# Recognition of a Haladaptatus MOSC domain protein by a minibinder

The target, a MOSC domain-containing protein from Haladaptatus: MKLGRIRVYPIKGLDGIEVDATDIVPGGTVASDREFALFDAAGNAVNGKQTDMFQRLSTDFDRASGELTIETPDGETRLFDLPEQRERAERWFSELFEMDLTLRRDTENGFVDRRKRGPSVISTASLRAIASWFDGMTVESARRRLRANVEIEGVPPFWEDRFIGDGSPAFEVGGVRFEGVEACNRCVIPQRDPDTGEALPEFRTRFIRKRRETLPDWVDESALDHHYAAMLIAQIPESDRHQTLRVGDAVEVVE

The starting binder, 65 residues long: MLAALKSMPDPEKFRRTNAVATRLVASGDRDDLDLLIEIYRYMKSSGYFDNDDTDRYERLIRRLR

Structure prediction before any mutation:
């Protein structure tokens, strides 16, 4: 059992980057994860639920320099050095989305709306299982659709569901304690193609059916709101938030 | 109003829910609160809401109840 992949999503709604290591920030999330977000005039965070534009953008982000590179569907390329060019980027996003947008930054917590802040966890085996439920879906497509922070190798499908519910154990990643909070309930985002934004027909219905049919015996079903759920939402105790997660870190269940 | 929302494309469901919530915050209208609660229950049980959506609308509903 080891930490196989780390993925962070520097700008909420946009595609992520794979990293070899990341620090745990004071709020309990990981560095560069949802560090930036676009907000409308009413103060609501904008993401791919209201529009497919986020999936249609191709992005890259250099954590060391803060350079954001964006390619639009028509092949236009833009570069922004964040946070220094935050205002220039928000004007460009406002024009692109035809909305009055501001680009905000939060390095202590990231822009996560839920009360319990921490990384999302999935196993590679879960991604393979989910990809197998849909014709032509690759594991990488499933990975990009689900947007986990932490991917664990060497465990059975849906191993992460073991850590949900009262009396559940914790686990450690490189000595960093992860405590399960809840299952990650999915929304409309996973049904959208990560490159085109086109929704896969009947995705939610098929996902729910397959999830129910393949539910592992170790899952406390009463801890799930419903079967349209994949990934664990975890939290990291404050005492462990000074540490760094590294690809290759050993994973151990804590009794 | 809920029946009309159920027939909308998914992105429009989210925009409509945001519009109801925005109107409720501005007006405090009890009919808007009741409508938002009905929409919230539907969106959550139907698998449209992730954990962020759930926390956001639960906090709003609790605050204005």
């Amino acid at each position: 059992m080891k930490l196989g992949r780390i993925r962070v999503y520097p700008i909420k709604g946009l595609d992520g980057i794979e990293v070899d290591a990341t620090d745990i920030v004071p709020g309990g999330t990981v560095a560069s994860d949802r560090e930036f977000a676009l907000f409308d005039a009413a103060g609501n965070a904008v993401n791919g639920k209201q529009t497919d534009m986020f999936q249609r953008l191709s992005t890259d982000f250099d954590r060391a320099s803060g350079e954001l590179t964006i390619e639009t569907p028509d092949g236009e390329t833009r570069l922004f050095d964040l946070p220094e060019q935050r205002e220039r980027a928000e004007r460009w996003f406002s024009e692109l989305f035809e909305m009055d947008l501001t680009l905000r930054r939060d390095t202590e917590n990231g822009f996560v709306d839920r009360r319990k802040r921490g990384p999302s966890v999935i196993s590679t085996a879960s991604l393979r299982a989910i990809a197998s439920w849909f014709d032509g879906m690759t594991v990488e497509s499933a990975r990009r659709r689900l947007r986990a922070n932490v991917e664990i190798e060497g465990v059975p499908p849906f191993w992460e569901d073991r850590f949900i519910g009262d009396g559940s154990p914790a686990f450690e990643v490189g000595g960093v304690r992860f405590e399960g909070v809840e299952a990650c309930n999915r929304c409309v985002i996973p049904q959208r193609d990560p490159d085109t934004g086109e929704a896969l027909p009947e995705f939610r219905t098929r996902f729910i059916r397959k999830r129910r049919e393949t539910l592992p015996d170790w899952v406390d079903e009463s801890a799930l709101d419903h079967h349209y759920a994949a990934m664990l939402i975890a939290q990291i105790p404050e005492s462990d938030r000074h540490q760094t997660l590294r690809v290759g870190d050993a994973v151990e269940v804590v009794e | 109003m809920l029946a009309a929302l159920k027939s909308m494309p998914d992105p429009e469901k989210f925009r409509r829910t945001n519009a109801v919530a925005t109107r409720l915050v501005a007006s405090g209208d009890r009919d808007d609160l009741d409508l938002l609660i009905e929409i919230y229950r539907y969106m959550k049980s139907s698998g449209y809401f992730d954990n962020d959506d759930t926390d956001r609308y639960e906090r709003l509903i609790r605050r204005l109840r």

The site consists largely of charged and polar loops. Binder helix 2 lies against the target's Lys49, Gln50 and Val188, the loop after helix 3 passes target Cys187 and Arg204, and helix 4 presents acidic side chains to target Lys49, Arg114 and Arg115. None of these binders was made or tested; structures and binding effects alike are computed. Every swap is in the binder.

## 1. Asp10Thr + Phe14Glu

Given these swaps, the model expects greatly diminished binding, with no reliable pose. Asp10 normally pairs with target Arg204 and hydrogen-bonds to Gln191, while Phe14 covers target Lys49, Gln50 and Val188. Threonine lacks the charge and glutamate the ring; either loss could be responsible.

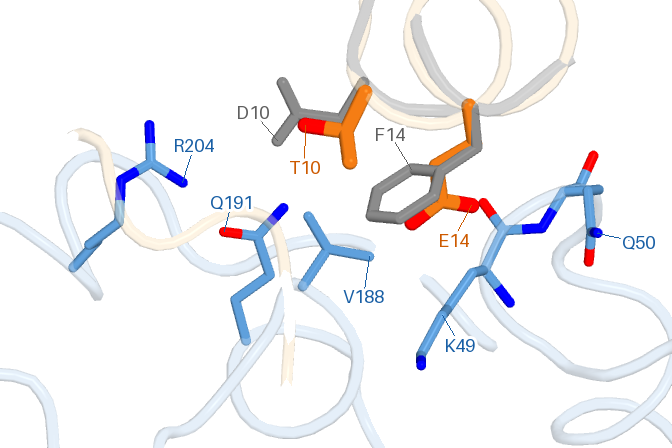
Asp10Thr + Phe14Glu overlaid on the earlier pose near target Lys49, Val188 and Arg204, with old side chains gray, new ones orange and target residues blue. Throughout, dashed lines are the polar contacts of just the one model drawn; a bond that most other predictions lack is treated as absent in the text.

## 2. Tyr48Leu + Phe49Ala

Relative to the starting design, predicted binding deteriorates, and the pose is uncertain. Leucine cannot make Tyr48's hydrogen bond to target Arg204. Phe49 only grazes the target, but its ring may support the binder's own loop.

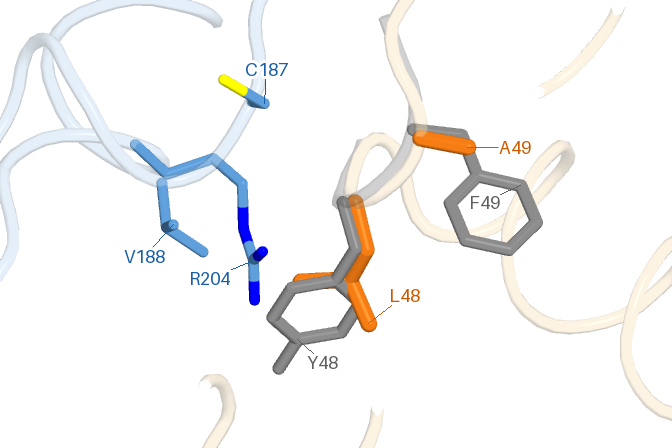
Tyr48Leu + Phe49Ala beside target Cys187, Val188 and Arg204.

## 3. Tyr48Gln + Phe49His

With this pair in place, the target is predicted to be engaged far worse, in no dependable orientation. Both replacements are more polar, which may suit neither the contact with target Val188 nor the shape of the binder's loop.

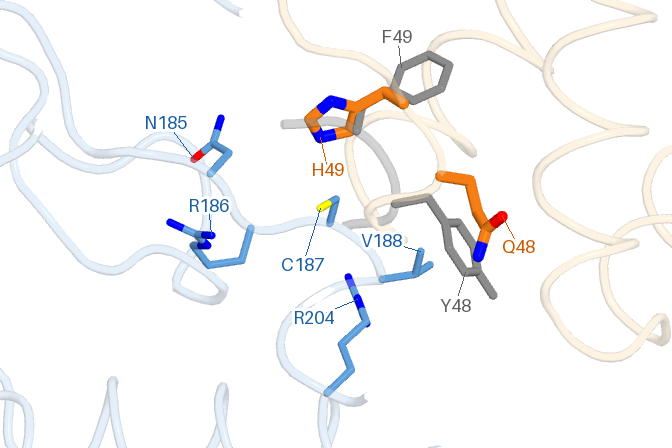
Tyr48Gln + Phe49His near target Arg186, Val188 and Arg204.

## 4. Asp52Tyr + Arg56Met + Glu58Asp

Modelled binding is sharply reduced, and no clear pose emerges. Tyrosine cannot keep Asp52's salt bridge to target Arg114, nor methionine Arg56's hydrogen bond to target Asn44. Glu58 has no steady contact to lose, so the first two swaps are the likelier causes.

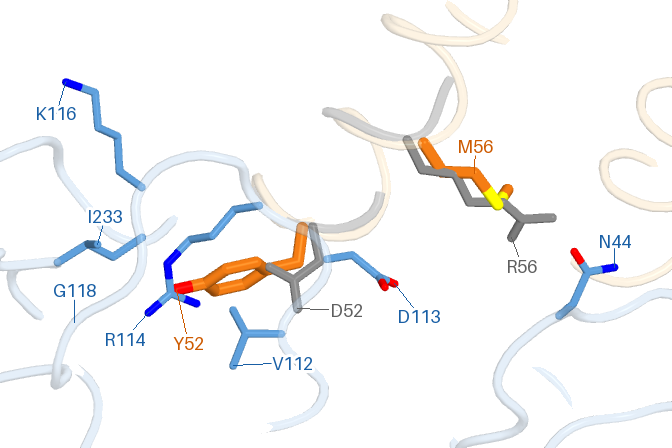
Asp52Tyr + Arg56Met overlaid on the earlier pose near target Asn44, Asp113 and Arg114.

## 5. Phe14Tyr + Asp53Asn

Given these swaps, the binder is expected to bind much worse and has no settled placement. Tyrosine preserves the ring at position 14, whereas asparagine removes the charge that pairs Asp53 with target Lys49. That salt bridge is the more obvious loss.

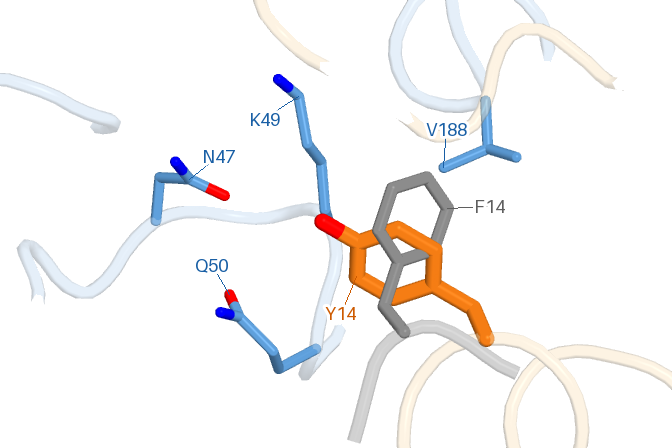
Phe14Tyr overlaid on the earlier pose near target Lys49, Gln50 and Val188.

## 6. Phe14Glu + Asn51Leu

The predicted result is a large loss, without a trustworthy pose. Asn51 hydrogen-bonds to target Glu182 and to the backbone of Ala183 and Asn185. Leucine has a similar size but cannot satisfy these polar groups. The missing ring at position 14 may also contribute.

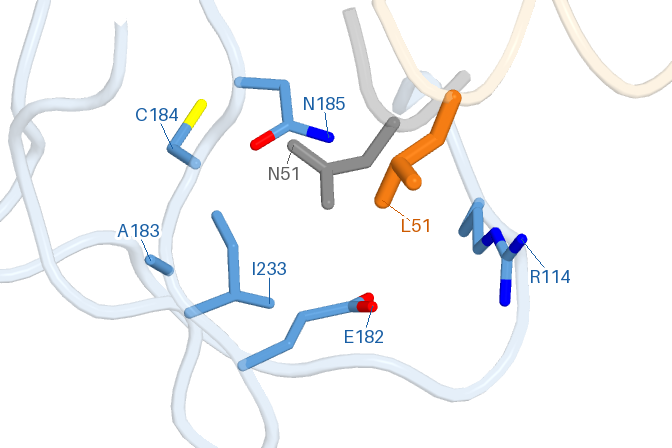
Asn51Leu beside target Glu182, Ala183, Asn185 and Ile233.

## 7. Pro11Phe + Gly47Asp + Arg56Ser

The model expects much weaker binding and cannot place this variant reliably. Phenylalanine may crowd target Gln50, where the compact Pro11 rests, and serine is probably too short to reach target Asn44. Aspartate also adds charge at a loop position that only brushes the target.

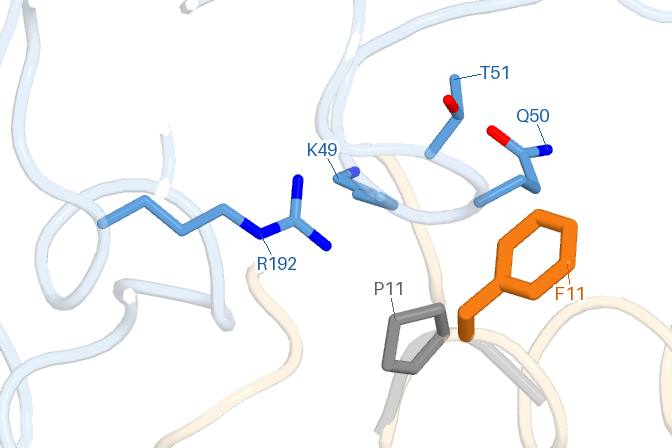
Pro11Phe overlaid on the earlier pose near target Lys49, Gln50 and Thr51.

## 8. Asp52Glu + Asp55Glu

Predicted binding improves, and both swaps are carried forward. Each keeps its charge and gains one methylene. Position 52 trades its salt bridge with target Arg114 for one with Lys12, packs against Val112 and Asp113, and hydrogen-bonds to the Asp113 backbone. Glu55 keeps its bond to the target's Arg115 backbone but loses that salt bridge and approaches the like-charged Glu182. The contacts suggest that the added reach at 52 supplies the gain.

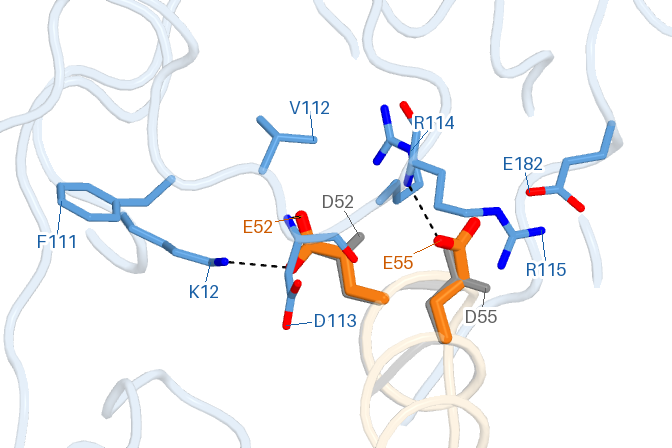
Asp52Glu + Asp55Glu among target Lys12, Asp113, Arg114, Arg115 and Glu182.

## 9. Glu52Tyr + Glu55Asp

With these swaps, modelled engagement is far worse than for the best design so far, and the pose is unresolved. Asp55 merely restores the starting residue, so suspicion falls on Tyr52, a bulky, neutral replacement for the acid that pairs with target Lys12.

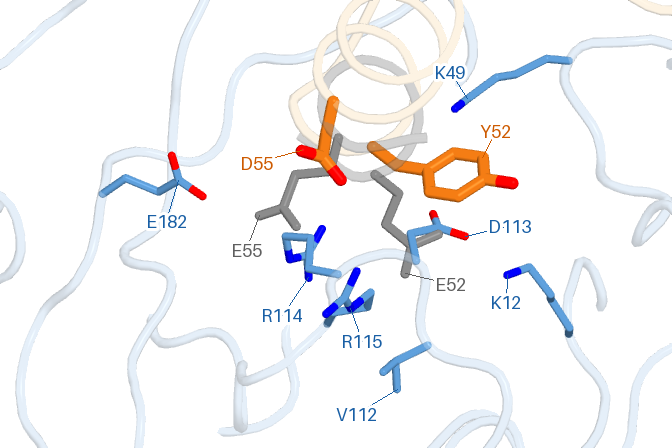
Glu52Tyr + Glu55Asp near target Lys12, Arg114 and Arg115.

## 10. Phe14Tyr + Gly47His

Computed binding is improved, making this the best design so far. Where glycine offered no side chain, His47 packs against target Ile208, His226 and Tyr228, a plausible source of the gain. Position 14 stays on target Lys49 while shifting from Val188 to Gln50. Tyrosine's acceptability here points to Asp53Asn as the problem in variant 5.

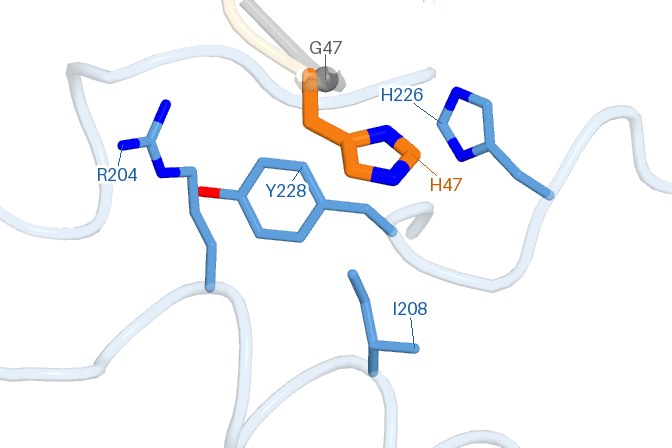
Gly47His beside target Ile208, His226 and Tyr228.

## 11. Asp10Gly + His47Met

This variant is expected to bind much worse. Met47 touches the same three target residues as histidine, but Gly10 gives up all steady contact with target Val188, Gln191 and Arg204. As in variant 1, losing the aspartate is a likely cause.

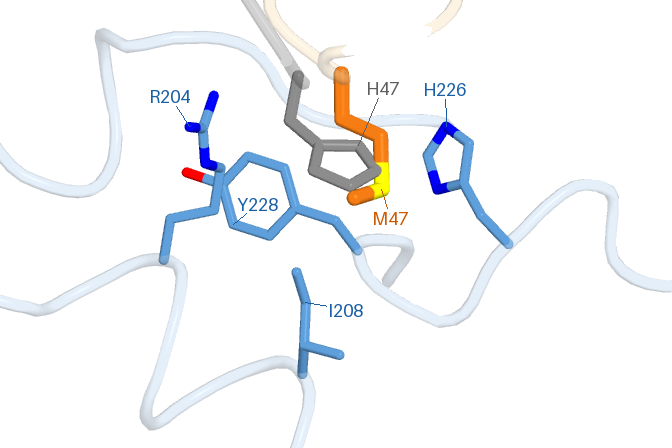
His47Met beside target Ile208, His226 and Tyr228.

## 12. Ser46Gln + His47Gln + Tyr48Glu

The prediction is a large loss relative to the best design so far. Gln46 gains a backbone hydrogen bond to target Arg204, and Glu48 forms a salt bridge with it. However, position 47 leaves target Tyr228 and position 48 leaves Val188. New polar bonds apparently do not compensate for exchanging two rings for flexible, polar chains.

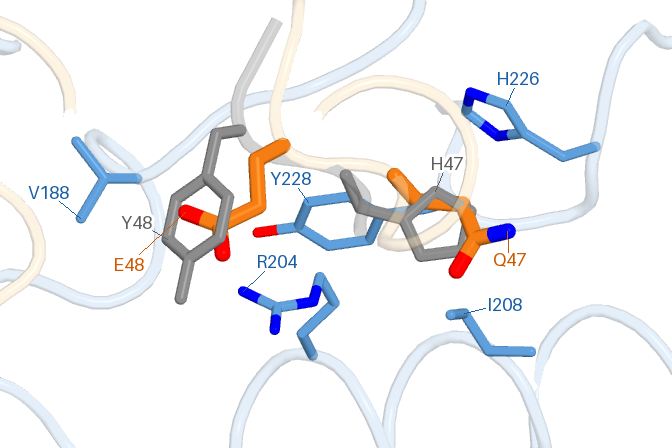
His47Gln + Tyr48Glu near target Val188, Arg204, His226 and Tyr228.

## 13. Tyr14Phe + Asn18Tyr + Ser46Asn

The model expects greatly diminished binding and finds no convincing pose. Phe14 has served in earlier designs, and Asn18 and Ser46 make only glancing contact, so lost contacts explain little. Tyr18 might crowd target Asn44 and Gln50.

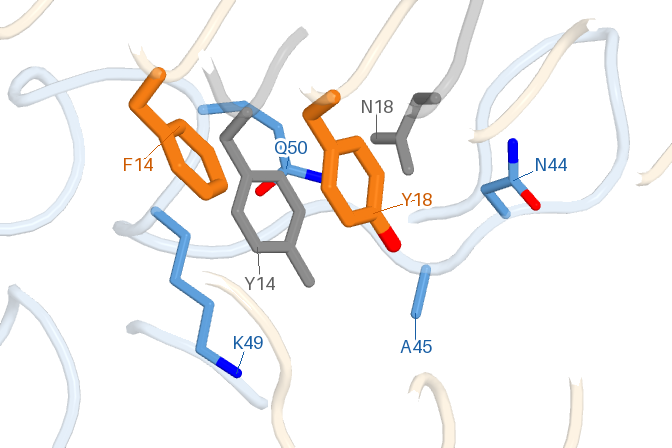
Tyr14Phe + Asn18Tyr overlaid on the earlier pose near target Asn44, Lys49 and Gln50.

## 14. Ser46Ala + Tyr48Leu + Arg56Lys

Predicted binding improves, and all three swaps are kept. Ala46 makes a backbone hydrogen bond to target Arg204, Lys56 preserves the bond to target Asn44, and the binder's Glu55 gains a salt bridge with target Arg115. Leu48 loses tyrosine's hydrogen bond and only skims the surface, so the gain may reflect a small repositioning of the binder. Leucine's acceptance here suggests that Phe49Ala, or the different background, hurt variant 2.

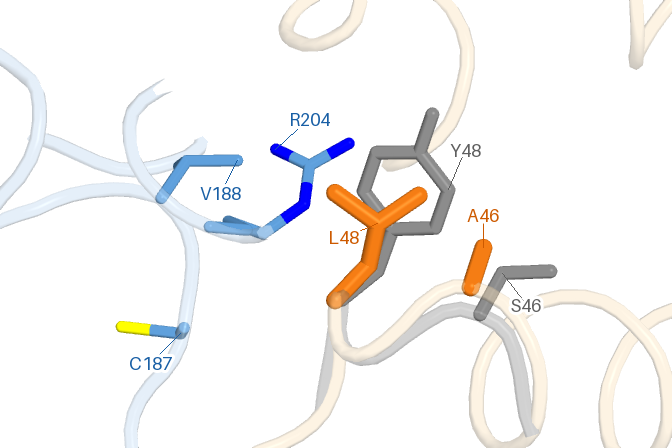
Tyr48Leu + Ser46Ala near target Cys187, Val188 and Arg204.

## 15. Ala3Glu + Ser7Ala + Arg62Glu

With these swaps, the target is predicted to be engaged about as well as before. None of the three positions has a steady target contact before or after, and the swaps are not kept.

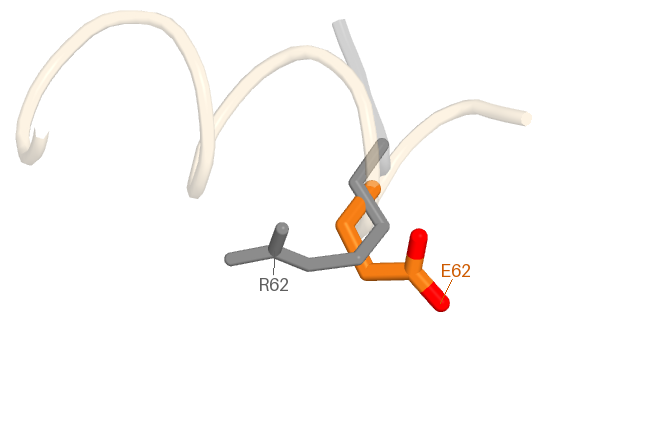
Arg62Glu, with no target residue close enough to be drawn.

## The final design

Variant 14 is the best overall, with a confidently modelled interface and far better predicted binding than the start. It carries Phe14Tyr + Ser46Ala + Gly47His + Tyr48Leu + Asp52Glu + Asp55Glu + Arg56Lys.

Its sequence: MLAALKSMPDPEKYRRTNAVATRLVASGDRDDLDLLIEIYRYMKSAHLFDNEDTEKYERLIRRLR

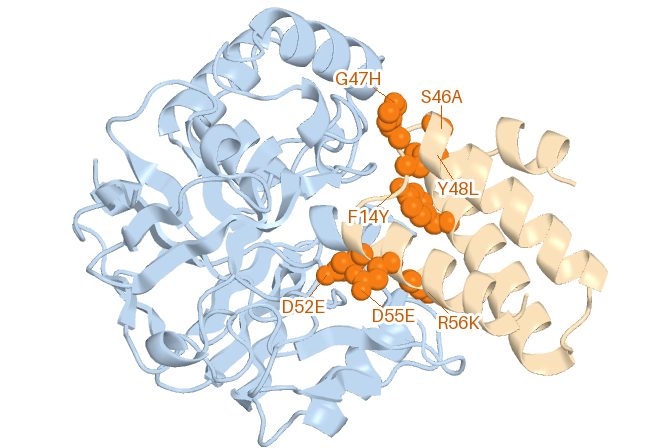
The final complex, with the target pale blue, the binder pale orange and side chains that differ from the start as orange spheres.

## What the target asks of a binder

The predictions favor acids facing the target's basic residues: binder Asp10 against Arg204, Asp50 and Asp53 against Lys49, Glu52 against Lys12 and Arg114, and Glu55 against Arg115. Between them, binder Asn51 supplies a small amide for target Glu182 and the nearby backbone, and a long hydrogen-bond donor at 56 reaches target Asn44.

They also favor an aromatic ring at binder position 14, over target Lys49 and Val188, and histidine at 47, against target Ile208, His226 and Tyr228. The surrounding binder loop fares best with Ala46, Leu48 and Phe49.

Changes to avoid include removing the charge at 10, 52 or 53, placing leucine at 51, putting glutamate at 14, using glutamine or glutamate at 48, and adding bulky rings at 11 or 18. Because every variant combines swaps, each of these single-position preferences remains an inference.